# Fitting a nanobody to a nonpolar patch with charged edges

How does a binder cover a patch of methionine, proline, leucine, isoleucine and phenylalanine while accommodating the glutamates and arginines beside it? Nonpolar side chains benefit from burial, whereas charged ones give up their water at a cost. That is the problem posed by this largely helical site on a bacterial DUF2249 domain-containing protein.

The target: MAFLDNRGLEPPEPMMRVLEALARLGPEEELEVLNDRRPLFLYPILEERGYVHETTENPDGTVRIRIRRRQG

The starting binder, a nanobody (VHH): QVKLQESGGGLVQPGGSLRLSCASSVPVSSIDVMGWYRQAPGKQRELVAGILRTGNKLYADSVKGRFTISRDDAKNTVFLQMNSLTTEDTAVYYCNAVLLRRGSANNYWGQGTQVTVSS

Co-folded model of the target and the binder:
């Protein structure tokens, strides 16, 4: 499990950091991301590149995104 | 290096329209994400609209239905059509291009173009 904390960063930096981290992620590893808000541009890029993702919203409005390679 | 040049900003009355252009020194079809951002005085830069290499378009809630992003591959240009402008839209508008490479991401900003909505 790798973790990336993107809070406090201006766009497009959070998206770029996620994509860089995914390029280094092992095929069976998962990336967990903490963002200030939902990363709208990131989602279709993830899907295009063969990743699955799940987002949960925290009570304070920040979001947690879990990302892994699609199996198959 | 990618160079981006915005144009089309200016002064317009509330309810008016403007069309911004972002010309690219590389084919826009080769750019992974093209986006328009804006920054008003004293505020953080915020996303306005974006277009992916695949053609998918995304908009901030504050501009949906009023702004349209488009891409012209032949002109190497991305446009932002802004309709029904209000004083809340006053800002410097920036074009951004994101290119993804092996193990890294790079982004490039234009110089910005001022949009002022005032009666």
């Amino acid at each position: 499990m790798a973790f990336l904390d993107n809070r406090g960063l201006e766009p497009p930096e959070p998206m770029m950091r996620v994509l860089e981290a995914l390029a280094r992620l092992g095929p069976e590893e998962e990336l967990e991301v903490l963002n200030d808000r939902r990363p709208l541009f990131l989602y279709p890029i993830l899907e295009e590149r063969g990743y699955v993702h799940e987002t949960t919203e925290n009570p304070d409005g920040t979001v947690r995104i879990r990302i892994r390679r699609r199996q198959g | 290096q990618v160079k981006l040049q915005e144009s089309g900003g200016g002064l317009v009355q509330p309810g008016g329209s403007l069309r911004l252009s972002c010309a690219s020194s590389v084919p826009v079809s080769s750019i992974d994400v093209m986006g328009w951002y804006r920054q008003a005085p004293g505020k953080q830069r915020e996303l306005v609209a974006g277009i992916l290499r695949t053609g998918n378009k995304l908009y901030a809630d504050s501009v949906k239905g009023r702004f349209t992003i488009s891409r012209d591959d032949a002109k190497n240009t991305v446009f932002l059509q802004m309709n029904s402008l209000t004083t809340e839209d006053t800002a410097v508008y920036y074009c951004n291009a994101v290119l993804l490479r092996r193990g890294s991401a790079n982004n490039y900003w234009g110089q910005g173009t001022q949009v002022t909505v005032s009666s």

All structures are model-generated, and all outcomes are predicted by scoring them rather than measured. Residues are numbered sequentially along each chain, without an antibody numbering scheme, and CDR1 to CDR3 are the binder's variable loops.

## The CDR3 rim

Trial 1. What happens with isoleucine in place of the binder's Ser104?

Result: Predicted binding is greatly improved, and this becomes the running best. Serine and isoleucine both merely graze the target's Glu20, so the contacts do not explain the gain.

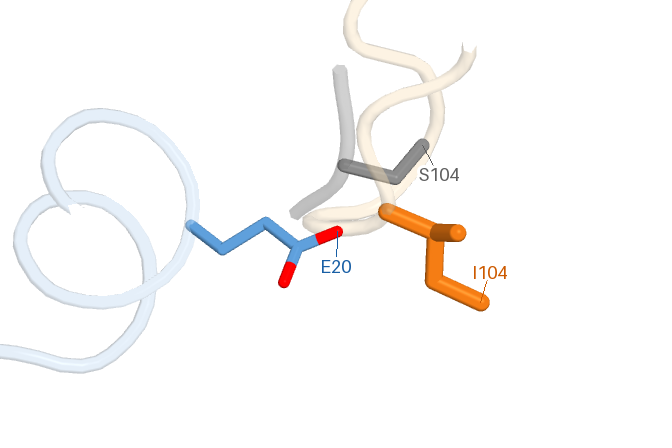
Isoleucine (new, orange) in place of the binder's Ser104 (old, gray), with the target's Glu20 (blue). Throughout, dashed lines are the polar contacts of just the one model drawn; the text counts only contacts that most of the models share.

## CDR1 and its neighboring loops

Trial 2. How does leucine fare in place of Asp32, in the binder's CDR1?

Result: Predicted binding is essentially unchanged, so aspartate stays. A salt bridge to the target's Arg49 gives way to nonpolar contact with its Ile45, and the binder's Thr54 loses a hydrogen bond to target Glu48. The new packing may roughly repay the lost polar interactions.

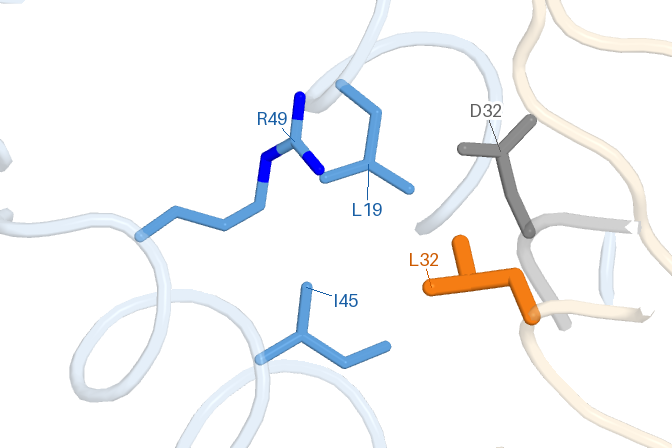
Leucine in place of Asp32, with the target's Leu19, Ile45 and Arg49.

Trial 3. What if the binder takes glutamate in place of Asp32, serine in place of Gly50 in CDR2 and glutamine in place of Gly103 in CDR3?

Result: The prediction is about level, and the running best stands. Glutamate preserves the salt bridge to target Arg49, while serine rests against target Phe41, which glycine hardly reaches. Position 103 trades a backbone hydrogen bond to target Arg24 for packing against target Ala23 and a hydrogen bond to its backbone.

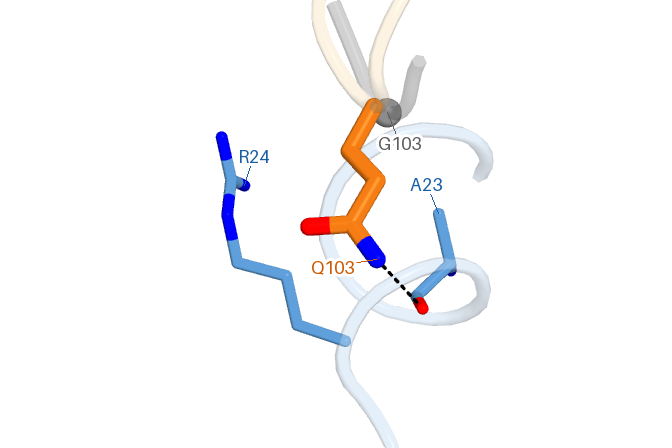
Glutamine in place of Gly103, with the target's Ala23 and Arg24.

Trial 4. What about alanine in place of the binder's Asp32 and glutamate in place of its Gly50?

Result: This is a far poorer predicted binder and is set aside. The model finds no reliable placement for it. Alanine cannot form the salt bridge, and glutamate may bury a charge beside the target's Phe41, but neither effect is isolated.

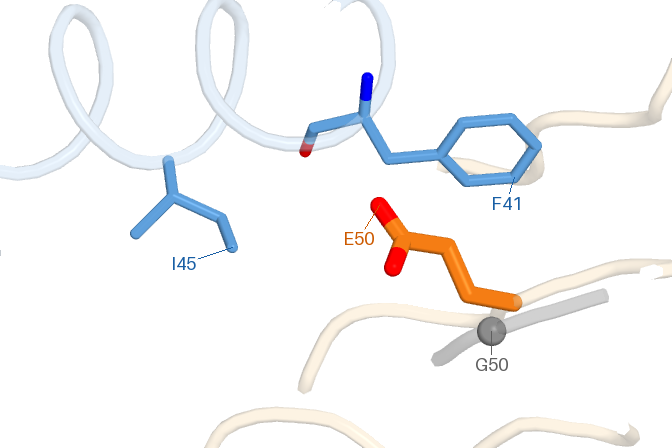
Glutamate in place of Gly50, with the target's Phe41 and Ile45.

Trial 5. How does the binder respond to glutamine in place of Asp32 and tyrosine in place of Leu58 in CDR2?

Result: It comes out behind in the prediction, and neither swap is kept. Glutamine meets the target's Ile45 but offers Arg49 a hydrogen bond instead of a salt bridge. Tyrosine holds target Phe41 while shifting from Pro44 to Leu40, and the hydrogen bond from binder Thr54 to target Glu48 disappears. Either swap could be responsible.

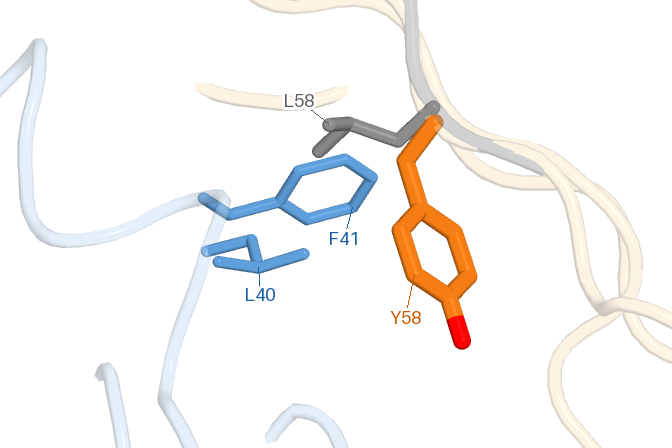
Tyrosine in place of Leu58, with the target's Leu40 and Phe41 and the old binder laid onto the new pose.

## The body of CDR3 and nearby packing

Trial 6. What follows from serine in place of the binder's Leu52 in CDR2 and tyrosine in place of its Asn107 in CDR3?

Result: Predicted binding is sharply reduced, and both swaps are dropped. In the running best, Leu52 lies against the target's Ile45 and Glu48, and Asn107 against its Pro12 and Met16. The variant has no trustworthy pose, so lost packing at 52 and crowding at 107 are only possibilities.

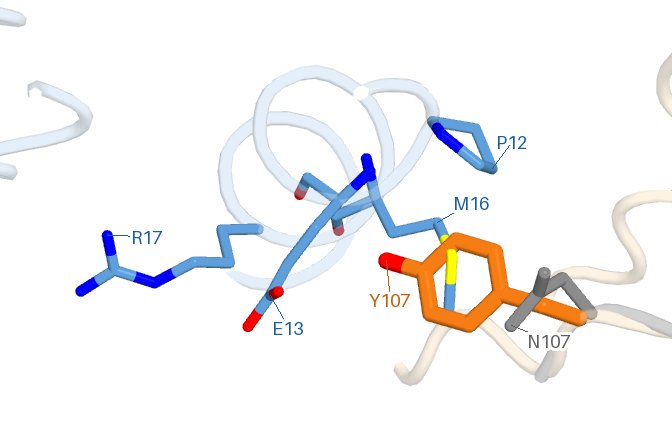
Tyrosine in place of Asn107, laid onto the earlier design's pose, with the target's Pro12, Glu13, Met16 and Arg17.

Trial 7. What if CDR3 carries isoleucine in place of Leu100 and glycine in place of Asn107?

Result: The pair is predicted to diminish binding and is not kept. Isoleucine retains the target's Leu19 but loses Glu20, while glycine gives up target Pro12 and scarcely reaches Met16. The binder's Val98 also leaves target Pro12 and Met15, so thinner packing across the loop is a plausible cause.

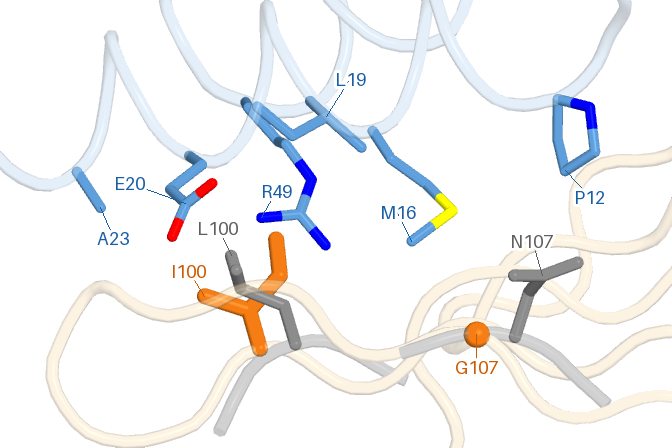
Isoleucine in place of Leu100 and glycine in place of Asn107, with target residues including Pro12, Met16, Leu19 and Glu20.

Trial 8. How does the binder do with leucine in place of Val33 in CDR1 and methionine in place of Asn96 in CDR3?

Result: It is far inferior by the score, and the running best holds. Leucine keeps valine's contact with the target's Met15, and position 96 moves its faint contact from target Pro12 to Met15. Although new contacts appear elsewhere, binder Val98 loses target Pro12 and Met15, and binder Ala105 loses Met16. The added bulk may push CDR3 out of position.

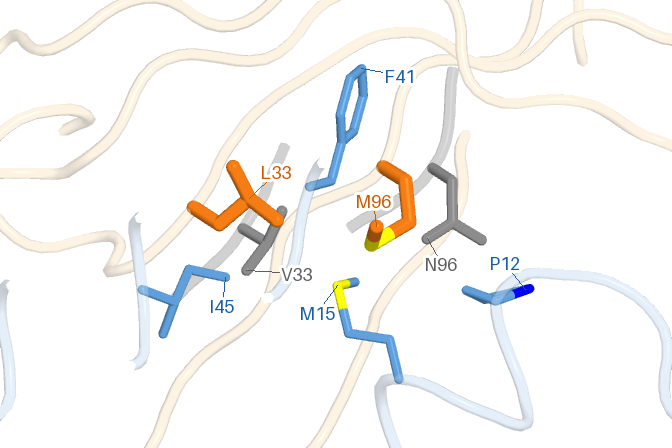
Leucine in place of Val33 and methionine in place of Asn96, with the target's Pro12, Met15, Phe41 and Ile45.

## Along the target helix from Phe41 to Arg49

Trial 9. What comes of giving the binder tyrosine in place of Asp32, methionine in place of Gly50 and threonine in place of Leu58?

Result: Predicted binding is improved, and all three swaps enter the running best. Tyrosine lies against the target's Leu19 and Ile45 while hydrogen bonding to Arg49. Methionine spans target Phe41 and Ile45, and threonine preserves leucine's contacts with Phe41 and Pro44. Fuller coverage of this nonpolar surface seems to outweigh the contacts that binder Val33 and Val98 lose with target Met15.

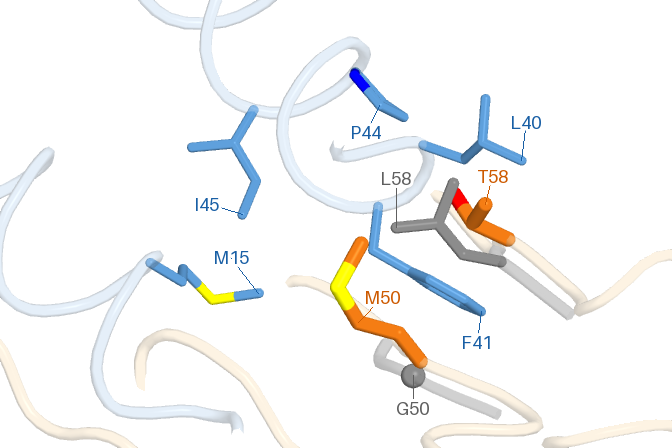
Threonine in place of Leu58 and methionine in place of Gly50, with target residues including Phe41, Pro44 and Ile45.

Trial 10. What if the binder now has aspartate in place of Tyr32, glutamine in place of Asn96 and leucine in place of Ile104?

Result: Predicted binding is about the same, so nothing is carried forward. Aspartate recovers the salt bridge to target Arg49 but gives up the ring's packing. Glutamine only brushes the target's Pro12 and Met16, as leucine does its Ala23 and Arg24. Position 32 appears to allow either chemistry, though the other swaps could mask a difference.

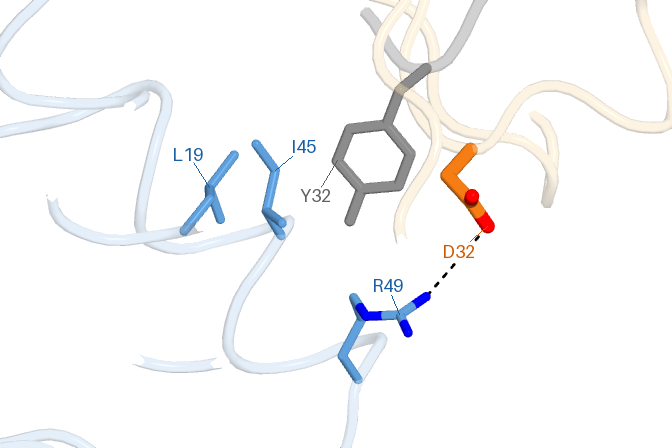
Aspartate in place of Tyr32, with the target's Leu19, Ile45 and Arg49.

Trial 11. With the binder's Tyr32 retained, what about glycine in place of Met50 and leucine in place of Thr58?

Result: The variant comes out behind in the prediction, so Met50 and Thr58 stay. Leucine reaches the same target residues as threonine, whereas glycine loses the target's Ile45 and most of the contact with Phe41. This suggests that methionine usefully fills a space, although the two swaps are not separated.

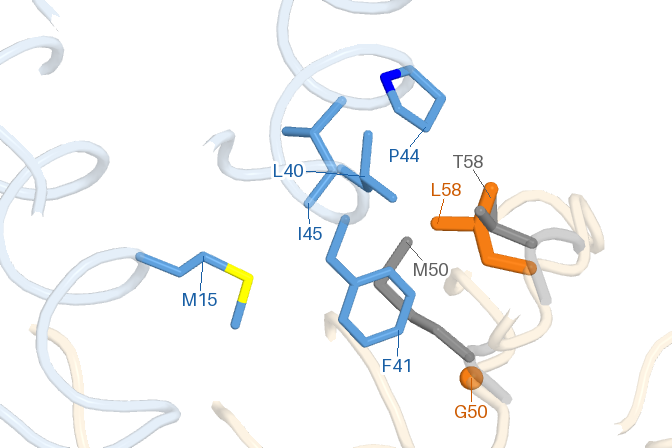
Leucine in place of Thr58 and glycine in place of Met50, with target residues including Phe41, Pro44 and Ile45.

Trial 12. What is the effect of serine in place of Thr54 in CDR2 and tyrosine in place of Leu100 in CDR3?

Result: Together they are predicted to boost binding, and both join the running best. Serine keeps the hydrogen bond to the target's Glu48 without threonine's packing. Tyrosine still rests on target Leu19, adds a hydrogen bond to its backbone and reaches target Arg49. The contacts point toward tyrosine, but neither swap is tested alone.

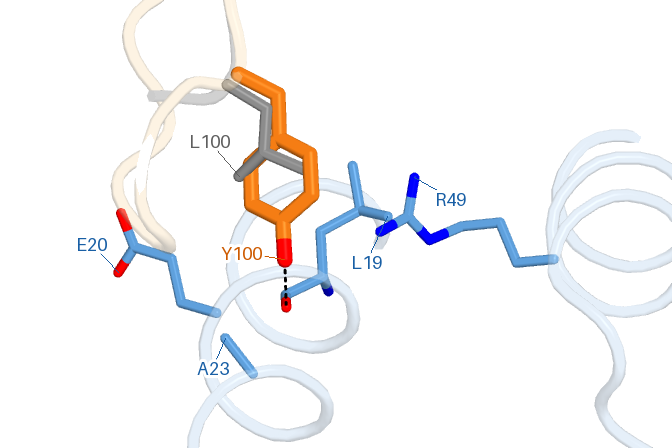
Tyrosine in place of Leu100, with the target's Leu19, Glu20, Ala23 and Arg49.

## Rim and center across the loops

Trial 13. How does phenylalanine fare in place of Tyr59, in the binder's CDR2?

Result: The prediction hardly moves, and tyrosine stays. Either ring only skims the target's Phe41, so the hydroxyl appears to matter little.

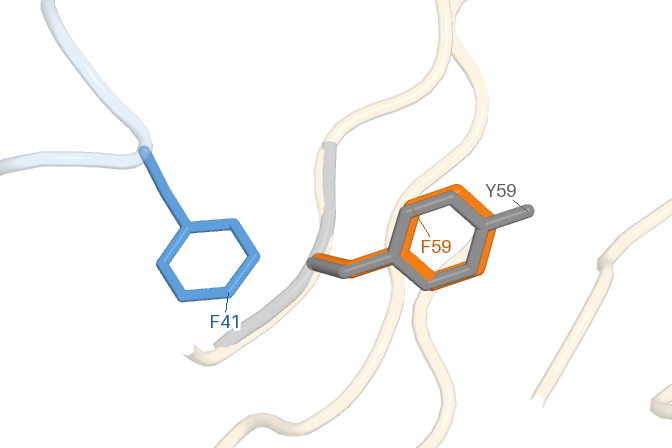
Phenylalanine in place of Tyr59, with the target's Phe41.

Trial 14. What does asparagine do in place of the binder's Ile104?

Result: Predicted binding is effectively unchanged, and isoleucine remains. Asparagine grazes the target's Glu20, as isoleucine does, and also its Arg24. Since a polar residue serves about as well here, hydrophobicity alone is an unlikely explanation for the earlier gain over serine.

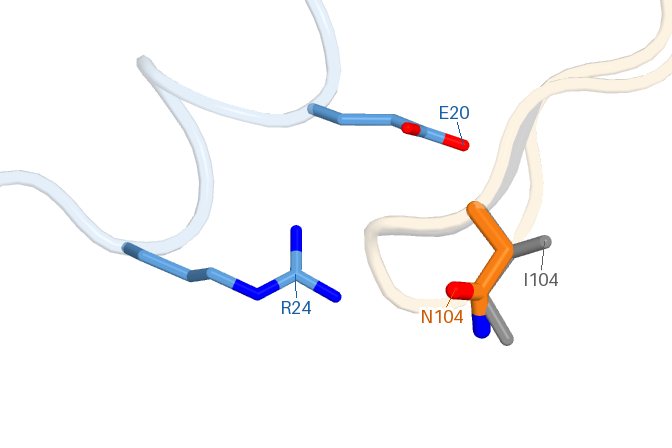
Asparagine in place of Ile104, with the target's Glu20 and Arg24.

Trial 15. What about tyrosine in place of Val98, in the binder's CDR3?

Result: This is a much poorer predicted binder, so valine is retained. Valine nestles against the target's Pro12 and Met16, while the variant cannot be placed with confidence. The ring is probably too large for that space.

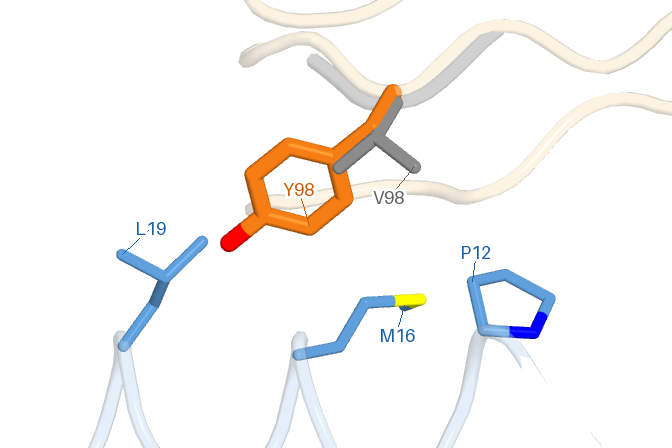
Tyrosine in place of Val98, laid onto the earlier design's pose, with the target's Pro12, Met16 and Leu19.

Trial 16. What if CDR2 takes aspartate in place of Asn56 and phenylalanine in place of Tyr59?

Result: The variant falls far behind in the prediction and is discarded. Phenylalanine alone makes little difference, which implicates aspartate. The binder's Asn56 lightly touches the target's Pro44 and Glu48, so repulsion between two carboxylates is plausible, though there is no dependable pose to check.

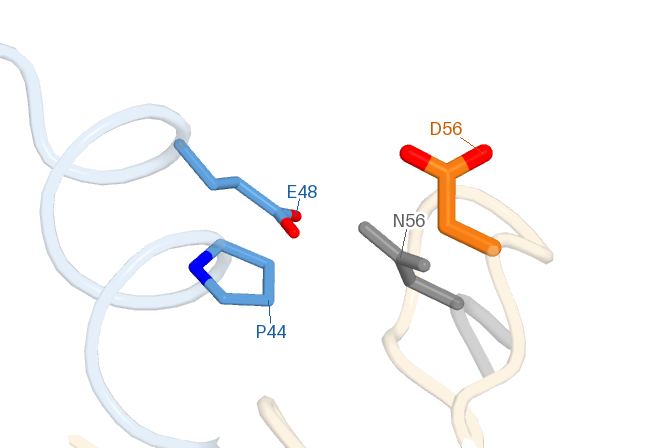
Aspartate in place of Asn56, with the target's Pro44 and Glu48.

Trial 17. How does the binder respond to arginine in place of Tyr32?

Result: Predicted binding is greatly reduced, and tyrosine stays. No convincing pose emerges to replace the one in which tyrosine meets the target's Leu19, Ile45 and Arg49. The likely difficulty is a positive charge facing the already positive Arg49.

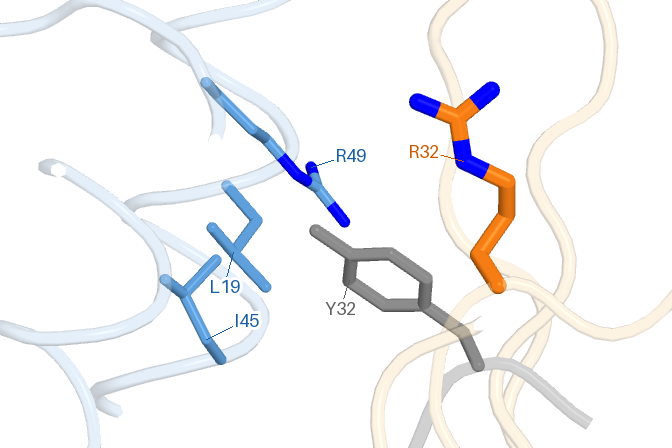
Arginine in place of Tyr32, with the target's Leu19, Ile45 and Arg49.

## The whole interface

The overall best is the design from trial 12, a far better predicted binder than the start, with a confidently modelled interface. Its new residues are Tyr32, Met50, Ser54, Thr58, Tyr100 and Ile104.

Its sequence: QVKLQESGGGLVQPGGSLRLSCASSVPVSSIYVMGWYRQAPGKQRELVAMILRSGNKTYADSVKGRFTISRDDAKNTVFLQMNSLTTEDTAVYYCNAVLYRRGIANNYWGQGTQVTVSS

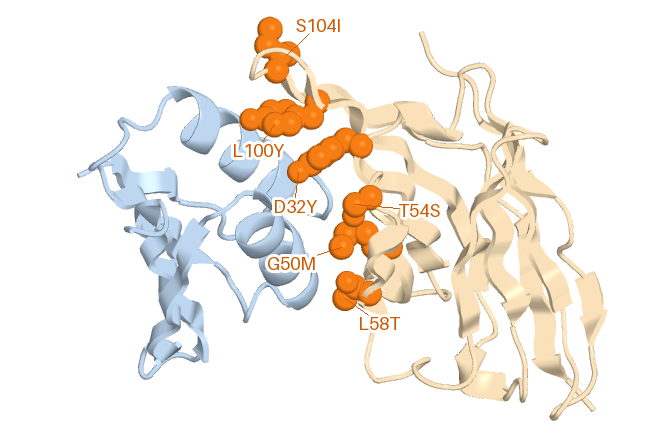
The final complex, with the target pale blue, the binder pale orange and side chains that differ from the start as orange spheres.

What, then, does this target want? The predictions favor closely fitted cover for its nonpolar patch. The binder's framework residues Tyr37 and Trp109 join Asn96, Val98 and Asn107 around target Pro12, while binder Val33 meets Met15 and Ala105 meets Met16. The binder's Leu47, Met50, Leu52 and Thr58 together cover target Phe41 and Ile45, where a long nonpolar side chain at 50 is favored in combination with threonine at 58.

At the charged edge, the favored design both packs and hydrogen bonds through tyrosines at binder positions 32 and 100, and offers target Glu48 a small hydroxyl side chain at 54. Aspartate and leucine also appear workable at 32. At binder position 104, isoleucine is strongly favored over serine for reasons unexplained, and asparagine does about as well as isoleucine.

The predictions argue most clearly against giving the binder arginine at 32, a bulky ring at 98 and, by inference, an acid at 56. Paired swaps also counsel caution about an acid at 50, enlarging 33 and 96, trimming 52, or greatly changing the size of 107. In short, they favor filling open nonpolar space, leaving snug positions uncrowded and keeping like charges apart.